Student: Which surface of the target does this binder cover?

Tutor: A largely helical surface of a Panacea domain-containing protein from Actinoplanes, where hydrophobic patches lie among charged side chains and loops. Every structure we discuss, and the effect of every edit, is computed rather than measured.

Student: Here is the target: MTASAHDIAAEIRRRLPGVGKKKLHKLLYYAHGHHLADLGTPLFSENVRAWRMGPVVGSLWQEEDRGEPAPEPHELGEAELNSIGYTISRYGNLTGNDLERFSHTEEPWIVSRRSYAEGGSDRISNDLIRDFFRRIDEDDDEAGAPREVIRDWLSATRPSANPPLGTPTSREALVARLSVA

And here is the starting 72-residue minibinder: MSEKFARLFIIALNELIKTAPSVRKAKEEGELSLDVLSEAFKKIENSNESPIKKIPKILEILRDYAYLKENQ

In silico complex, binder last:
């Protein structure tokens, strides 16, 4: 039985108390996408919509805006919990505005938003989401070189209480340093 | 912002948080968003450098900015 977005949101809120509505909905979307990519089935049954602020679960947003009581949460299985846990690990350190900004650059939102602007539905199909996130997963499998560069940088750069010589002392100095590169 | 650059930022931030207390603290305080550092990251994003060469620059920005915020 496919979970509801209410069940997934309840678990996200349990792990991230106080998470804002925009960030919650982006995390719902990204969890749904990785679940589709990994398992081929939707994480939740509700539609994802391409709103101006990025992908959202429109029905959940509207139900909560109207103060409708949430149904009793269904217990989640291992697959759902793994998708939520992965998503929080990967995206949970970002703001809702960052996640909105990222989603605007991604094919599922772009294609669906264009279709909506042309008179179609704002629905983002699960097939489109699945295919995009499978490409993300394939790229991550090939991300060994980026992780090695990070590991090498961390090994060569020891954290200290004081900055290394030449570390910028202001935002302007930081930006100026990057302009030379 | 390109999709590929966003992914590099996500990877860099997540790895740096594991080992850098100042970065973890700045992130918990909401100071490590793309909005805060957008101009610096835009210059890196728009450069013709390979993704591999962009990673150390992203890491330096995150570390240095977190240090600046910690000492204000």
């Amino acid at each position: 039985m496919t979970a509801s977005a209410h069940d997934i949101a309840a678990e996200i809120r349990r792990r991230l108390p106080g998470v804002g509505k925009k960030k919650l909905h982006k995390l719902l979307y990204y969890a749904h996408g990785h679940h589709l990519a990994d398992l081929g089935t939707p994480l939740f049954s509700e539609n994802v919509r391409a709103w101006r602020m990025g992908p959202v679960v429109g029905s959940l947003w509207q139900e909560e805006d109207r103060g409708e009581p949430a149904p009793e949460p269904h217990e989640l299985g291992e697959a759902e919990l793994n998708s939520i846990g992965y998503t929080i690990s990967r995206y949970g350190n970002l703001t809702g505005n960052d996640l909105e900004r990222f989603s605007h650059t991604e094919e599922p939102w772009i294609v669906s938003r264009r279709s909506y602007a042309e008179g179609g539905s704002d629905r983002i199909s699960n097939d489109l989401i699945r295919d995009f996130f499978r490409r993300i997963d394939e790229d991550d499998d090939e991300a060994g070189a980026p992780r090695e560069v990070i590991r090498d940088w961390l090994s060569a750069t020891r954290p200290s209480a004081n900055p290394p010589l030449g570390t910028p002392t202001s935002r302007e100095a930081l930006v100026a340093r990057l302009s030379v590169a | 912002m390109s999709e590929k650059f966003a992914r590099l930022f996500i990877i860099a931030l997540n790895e740096l948080i594991k080992t850098a207390p100042s970065v973890r603290k700045a992130k918990e305080e909401g100071e490590l968003s793309l909005d805060v550092l957008s101009e610096a990251f835009k210059k890196i994003e728009n450069s013709n450098e390979s993704p591999i060469k962009k990673i150390p620059k992203i890491l330096e920005i995150l570390r240095d900015y977190a240090y600046l915020k910690e000492n204000q």

How do they meet?

Tutor: Binder helix 1 lies against target Arg90, Asn93, Leu94 and Phe102. Helix 3 begins beside target Asp98 and Arg101, while helix 4 meets target residues from Ala145 to Leu178. We'll call the best design so far the parent sequence.

Student: Binder Ile61, in helix 4, rests against target Leu178. I'm curious whether I61V leaves the target bound more firmly.

Tutor: Yes, more firmly in the prediction, so it is kept. Val61 touches target Leu174 as well as Leu178, and binder helix 3 gains contacts with target Arg101 and Val175. The smaller side chain may let the helices settle closer.

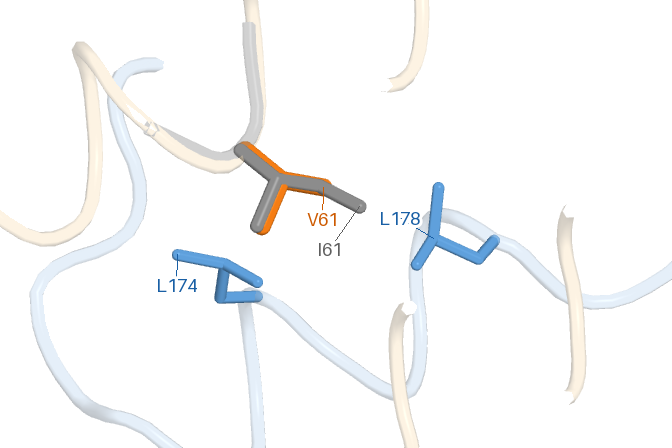
I61V beside target Leu174 and Leu178, with the old side chain gray, the new one orange and target residues blue. In every panel, a dashed line is a polar contact in that particular model; the text counts only contacts that most of the models share.

Student: Binder Lys43, in helix 3, touches target Val175 and Leu178 and hydrogen-bonds to Ser179 and the Val175 backbone. Should K43R bind worse than the parent sequence?

Tutor: No, it is predicted to bind about the same, and lysine stays. Arginine keeps everything except the Ser179 bond, suggesting that either long, positive side chain serves.

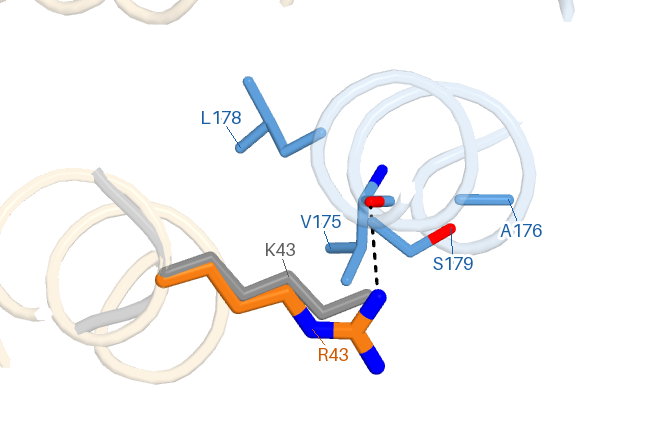
K43R beside target Val175, Leu178 and Ser179.

Student: Binder Leu68, in helix 4, lies against target Thr169 and Ser170. Which binds more strongly, L68S or the parent sequence?

Tutor: The parent sequence, as modelled. Ser68 makes no lasting contact, and binder Val36 and Lys43 lose contacts too, although Thr19 gains one with target Leu154. Serine is probably too small to hold against this target loop.

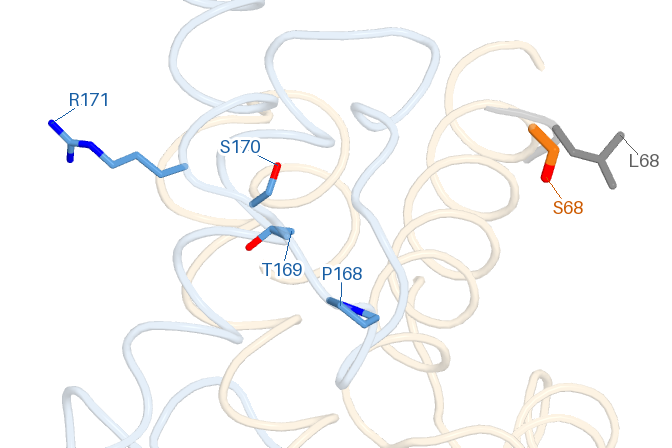
L68S beside target Pro168, Thr169, Ser170 and Arg171.

Student: Binder Leu13, in helix 1, only grazes target Asn93 and Leu94, and Ala20, in a binder loop, has no stable contact. Is complex formation favored or disfavored by L13Y with A20M?

Tutor: Favored, by prediction, and both carry forward. Tyr13 sits against Asn93 and Leu94 and hydrogen-bonds to the Asn93 backbone, while Met20 reaches target Trp153. Binder Lys27 adds a hydrogen bond to Asn93, and Tyr67 meets target Pro164. Both larger side chains plausibly fill gaps, but this variant cannot divide the credit.

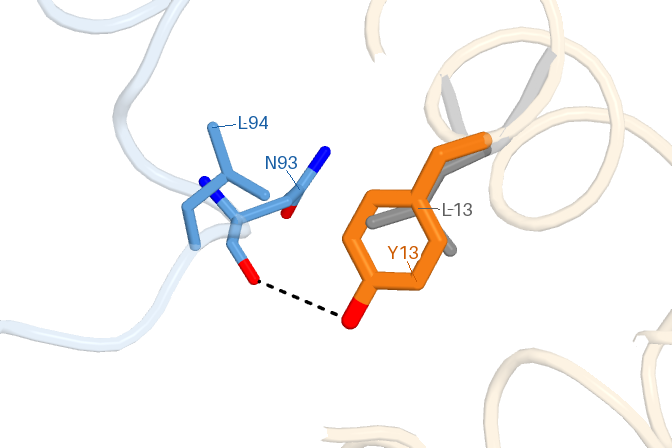
L13Y beside target Asn93 and Leu94.

Student: Binder Lys43 now rests on target Val175 and Leu178. Does K43R hold the target more firmly in this background?

Tutor: No, the predicted hold is just as firm, so lysine remains. Arg43 touches only Val175, so the Leu178 contact from this position seems dispensable.

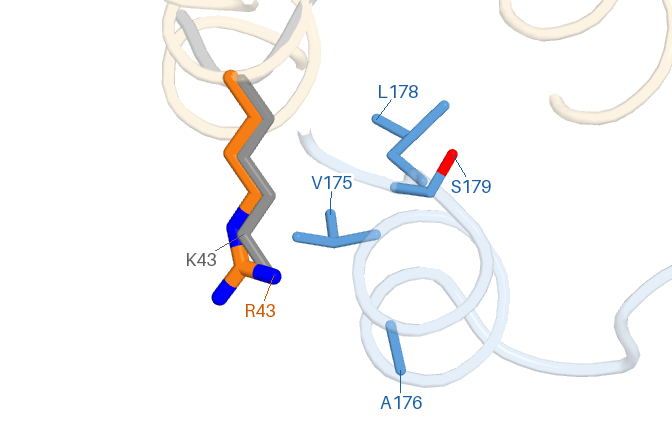
K43R near target Val175, Ala176, Leu178 and Ser179.

Student: Binder Ala6, in helix 1, touches target Phe102. In deciding what to keep, should we expect A6L to bind worse?

Tutor: No, it is expected to bind better, and joins the parent sequence. Leu6 contacts target Phe102 and Thr105. Binder Ile10 gains contact with target Arg90, while binder Met1 leaves Phe102. Leucine probably covers the aromatic ring more fully than alanine can.

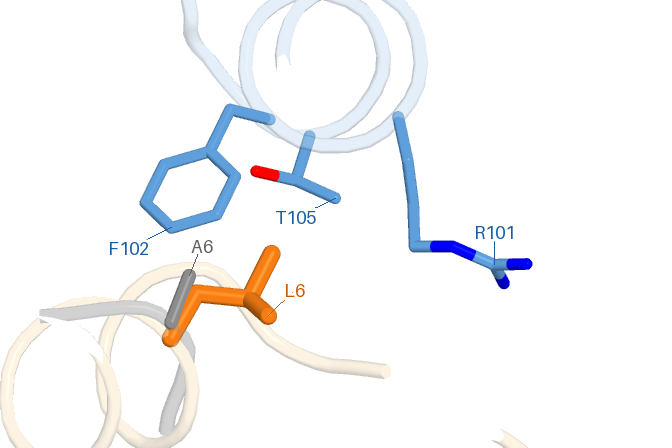
A6L beside target Arg101, Phe102 and Thr105.

Student: Binder Asn14, in helix 1, hydrogen-bonds to target Asn93 and the Arg90 backbone. How does N14E rank against the parent sequence?

Tutor: The parent sequence is predicted to bind far more strongly. The variant has no reliable placement, so its contacts are unknown. Asparagine can donate a hydrogen bond to a backbone carbonyl, whereas glutamate cannot and adds a negative charge, which may explain the loss.

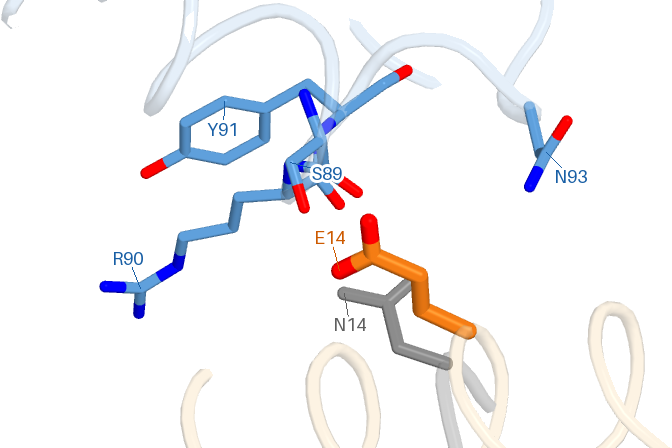
N14E beside target Ser89, Arg90, Tyr91 and Asn93.

Student: Binder Leu34, in helix 3, nestles against target Asp98, Arg101 and Phe102, with a backbone hydrogen bond to Asp98. Does L34N favor or disfavor the complex?

Tutor: It strongly disfavors it in the model, leaving no trustworthy bound arrangement. A polar amide is probably a poor substitute for leucine against Phe102.

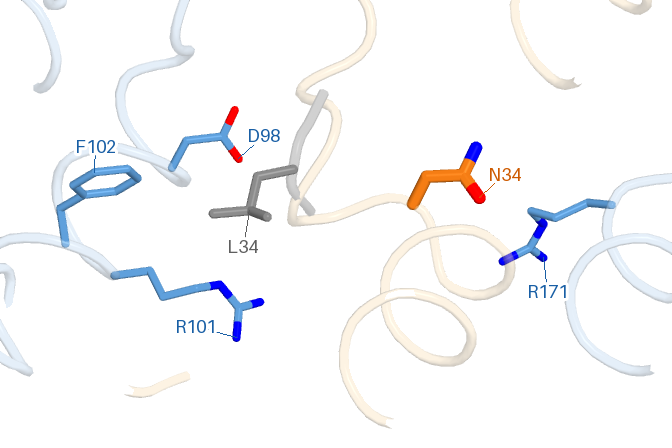
L34N laid onto the earlier design's pose, beside target Asp98, Arg101 and Phe102.

Student: Next door, binder Asp35 makes a salt bridge with target Arg101 and a backbone hydrogen bond to Asp98. Does D35Q leave the target more firmly bound?

Tutor: No, just as firmly by prediction, and aspartate stays. Gln35 keeps the backbone bond without the salt bridge, which suggests that this charge pair adds little overall.

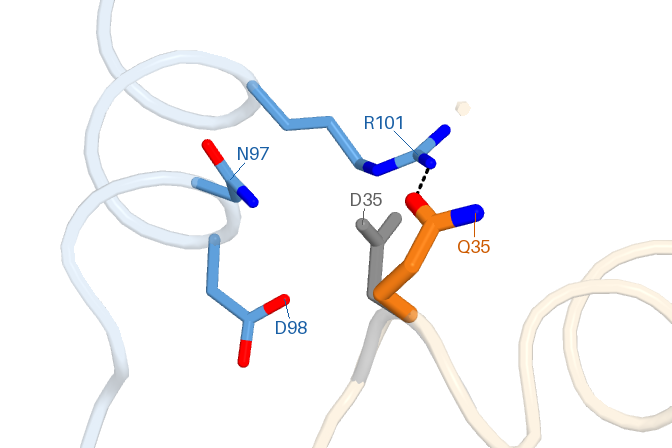
D35Q beside target Asp98 and Arg101.

Student: Back to binder Leu68, against target Thr169 and Ser170. Should the L68D variant bind worse than the parent sequence?

Tutor: Yes, the prediction is far worse, with no dependable placement on the target. Taken with serine, this suggests that the site wants nonpolar bulk, and that shielding a charge from water there is especially costly.

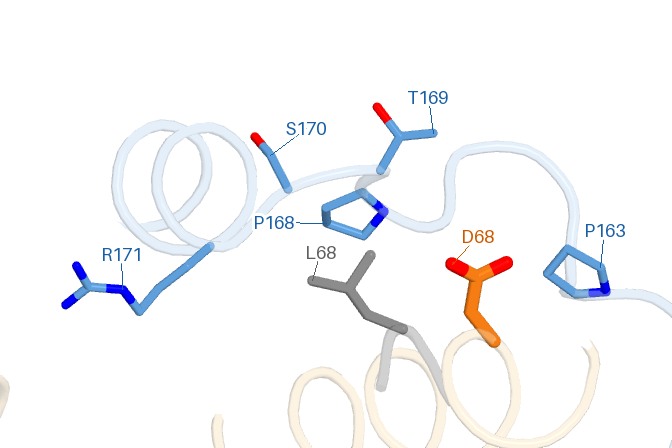
L68D laid onto the earlier design's pose, beside target Pro168, Thr169 and Ser170.

Student: Binder Phe9, in helix 1, lightly brushes target Leu94 and Phe102. Which binds more strongly, F9M or the parent sequence?

Tutor: The parent sequence has the stronger computed binding. Met9 finds no consistent contact. Binder Leu34 trades target Asp98 for Leu94, and binder Arg7 comes near the like charge of target Arg90. The rigid ring may help position its neighbors.

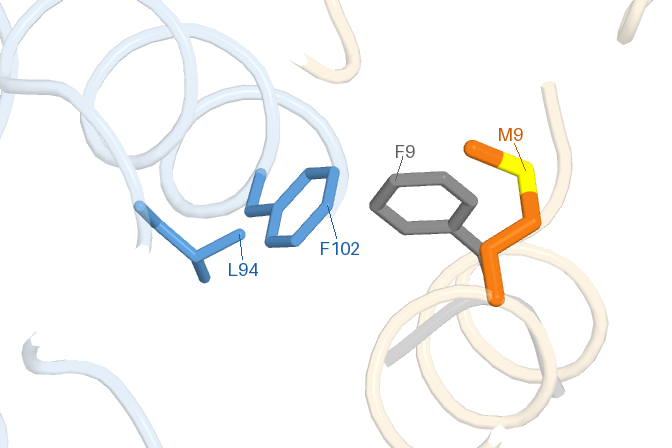
F9M beside target Leu94 and Phe102.

Student: Binder Tyr13 lies on target Asn93 and Leu94, hydrogen-bonding to the Asn93 backbone. Is complex formation favored by Y13Q?

Tutor: It is predicted to be heavily disfavored. Gln13 has no sustained contact, and binder Ile10 loses target Arg90 and Tyr91. Glutamine can form hydrogen bonds, but presumably lacks the reach and flat surface needed here.

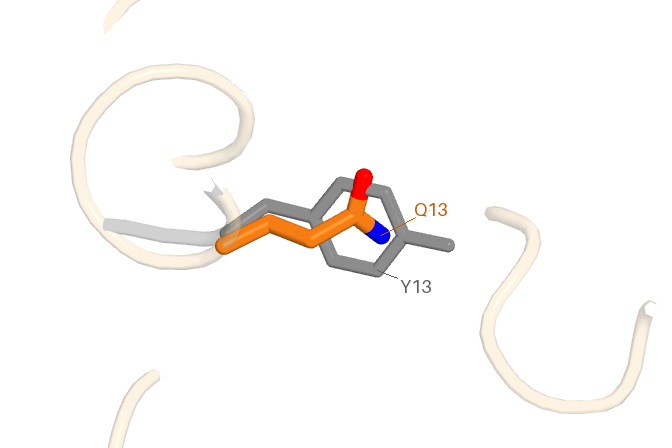
Y13Q with the old binder laid onto the new pose and no target residue close enough to draw.

Student: Binder Ser33, in the loop before helix 3, skims target Thr95 and Asp98. I wonder whether S33T gives a firmer hold.

Tutor: Yes, a firmer one as modelled, and it is kept. Thr33 still only skims those residues, and binder Leu6 loses target Thr105, so the contacts don't explain the gain.

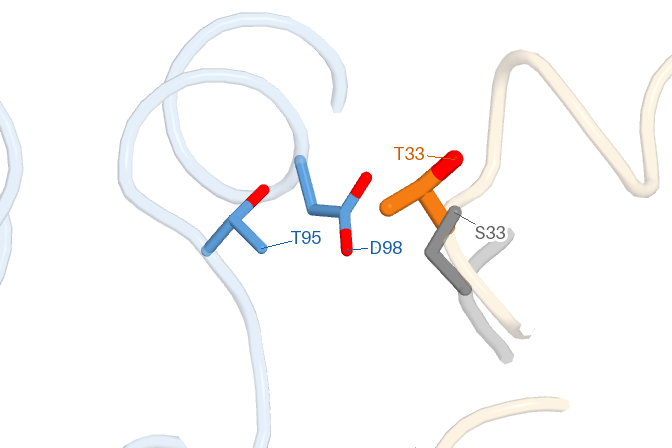
S33T beside target Thr95 and Asp98.

Student: Binder Phe9 now sits against target Leu94 and Phe102, while Val36, in binder helix 3, grazes target Arg171. Should F9Y with V36I bind worse?

Tutor: Yes, predicted binding is worse, so neither is kept. Tyr9 retains Phe102 but loses Leu94, and Ile36 still grazes Arg171. Binder Asp64 swaps target Leu174 for a salt bridge with Arg177. The added hydroxyl may suit the hydrophobic patch poorly, but either edit could be responsible.

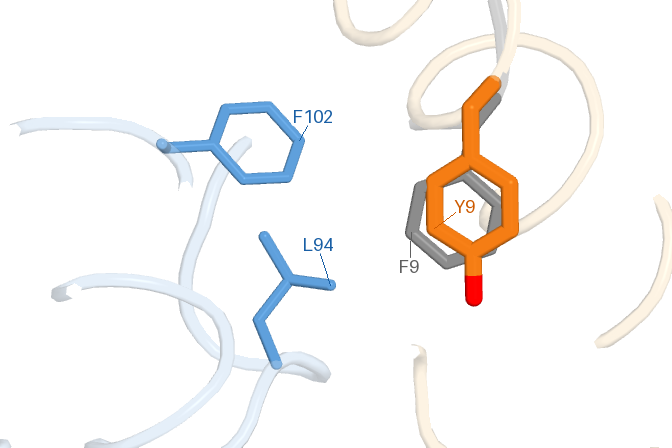
F9Y beside target Leu94 and Phe102.

Student: Binder Tyr13 still has its contacts with target Asn93 and Leu94, including the hydrogen bond. How does Y13L rank against the parent sequence?

Tutor: The parent sequence is far stronger in the prediction. Leu13 hardly reaches either residue and loses the bond. Because Met20 remains, this reversal isolates the value of tyrosine, which probably comes from ring and hydroxyl together.

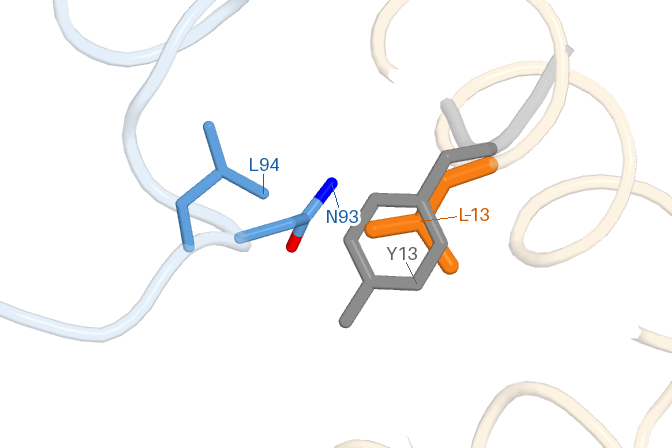
Y13L beside target Asn93 and Leu94.

Student: Which design is best overall?

Tutor: The one carrying A6L, L13Y, A20M, S33T and I61V. Its interface is confidently modelled, and its predicted binding is far better than that of the starting design: MSEKFLRLFIIAYNELIKTMPSVRKAKEEGELTLDVLSEAFKKIENSNESPIKKIPKILEVLRDYAYLKENQ

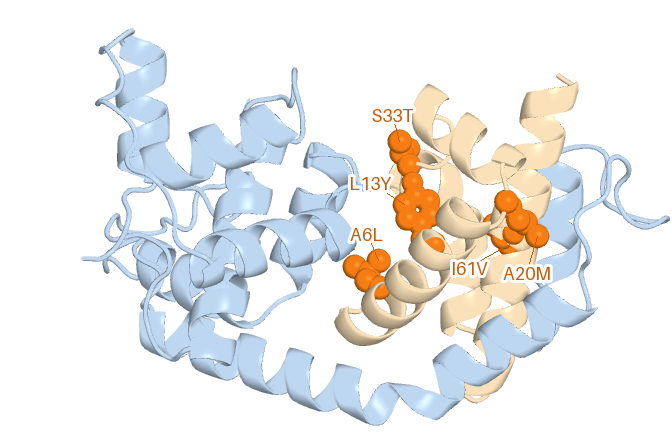
The final complex, with the target pale blue, the binder pale orange and side chains that differ from the start as orange spheres.

Student: So what does this target want from a binder?

Tutor: The predictions favor hydrophobic cover around target Leu94 and Phe102, supplied by binder Leu6, Phe9 and Leu34. Beside that patch, they favor side chains that can donate hydrogen bonds to the target backbone: binder Tyr13 to Asn93, and Asn14 to Arg90.

On binder helix 4, they favor a compact valine at 61 against target Leu178, and leucine at 68 against the target loop at Thr169 and Ser170. Threonine is preferred at binder position 33 for unclear reasons, while Met20 touches target Trp153 but is never assessed alone. Binder position 43 tolerates arginine, and 35 tolerates glutamine.

The predictions argue against small polar or charged replacements for the binder's leucines at 34 and 68, glutamate at 14, and giving up the aromatic rings at 9 and 13, even where a ring's direct contact looks slight.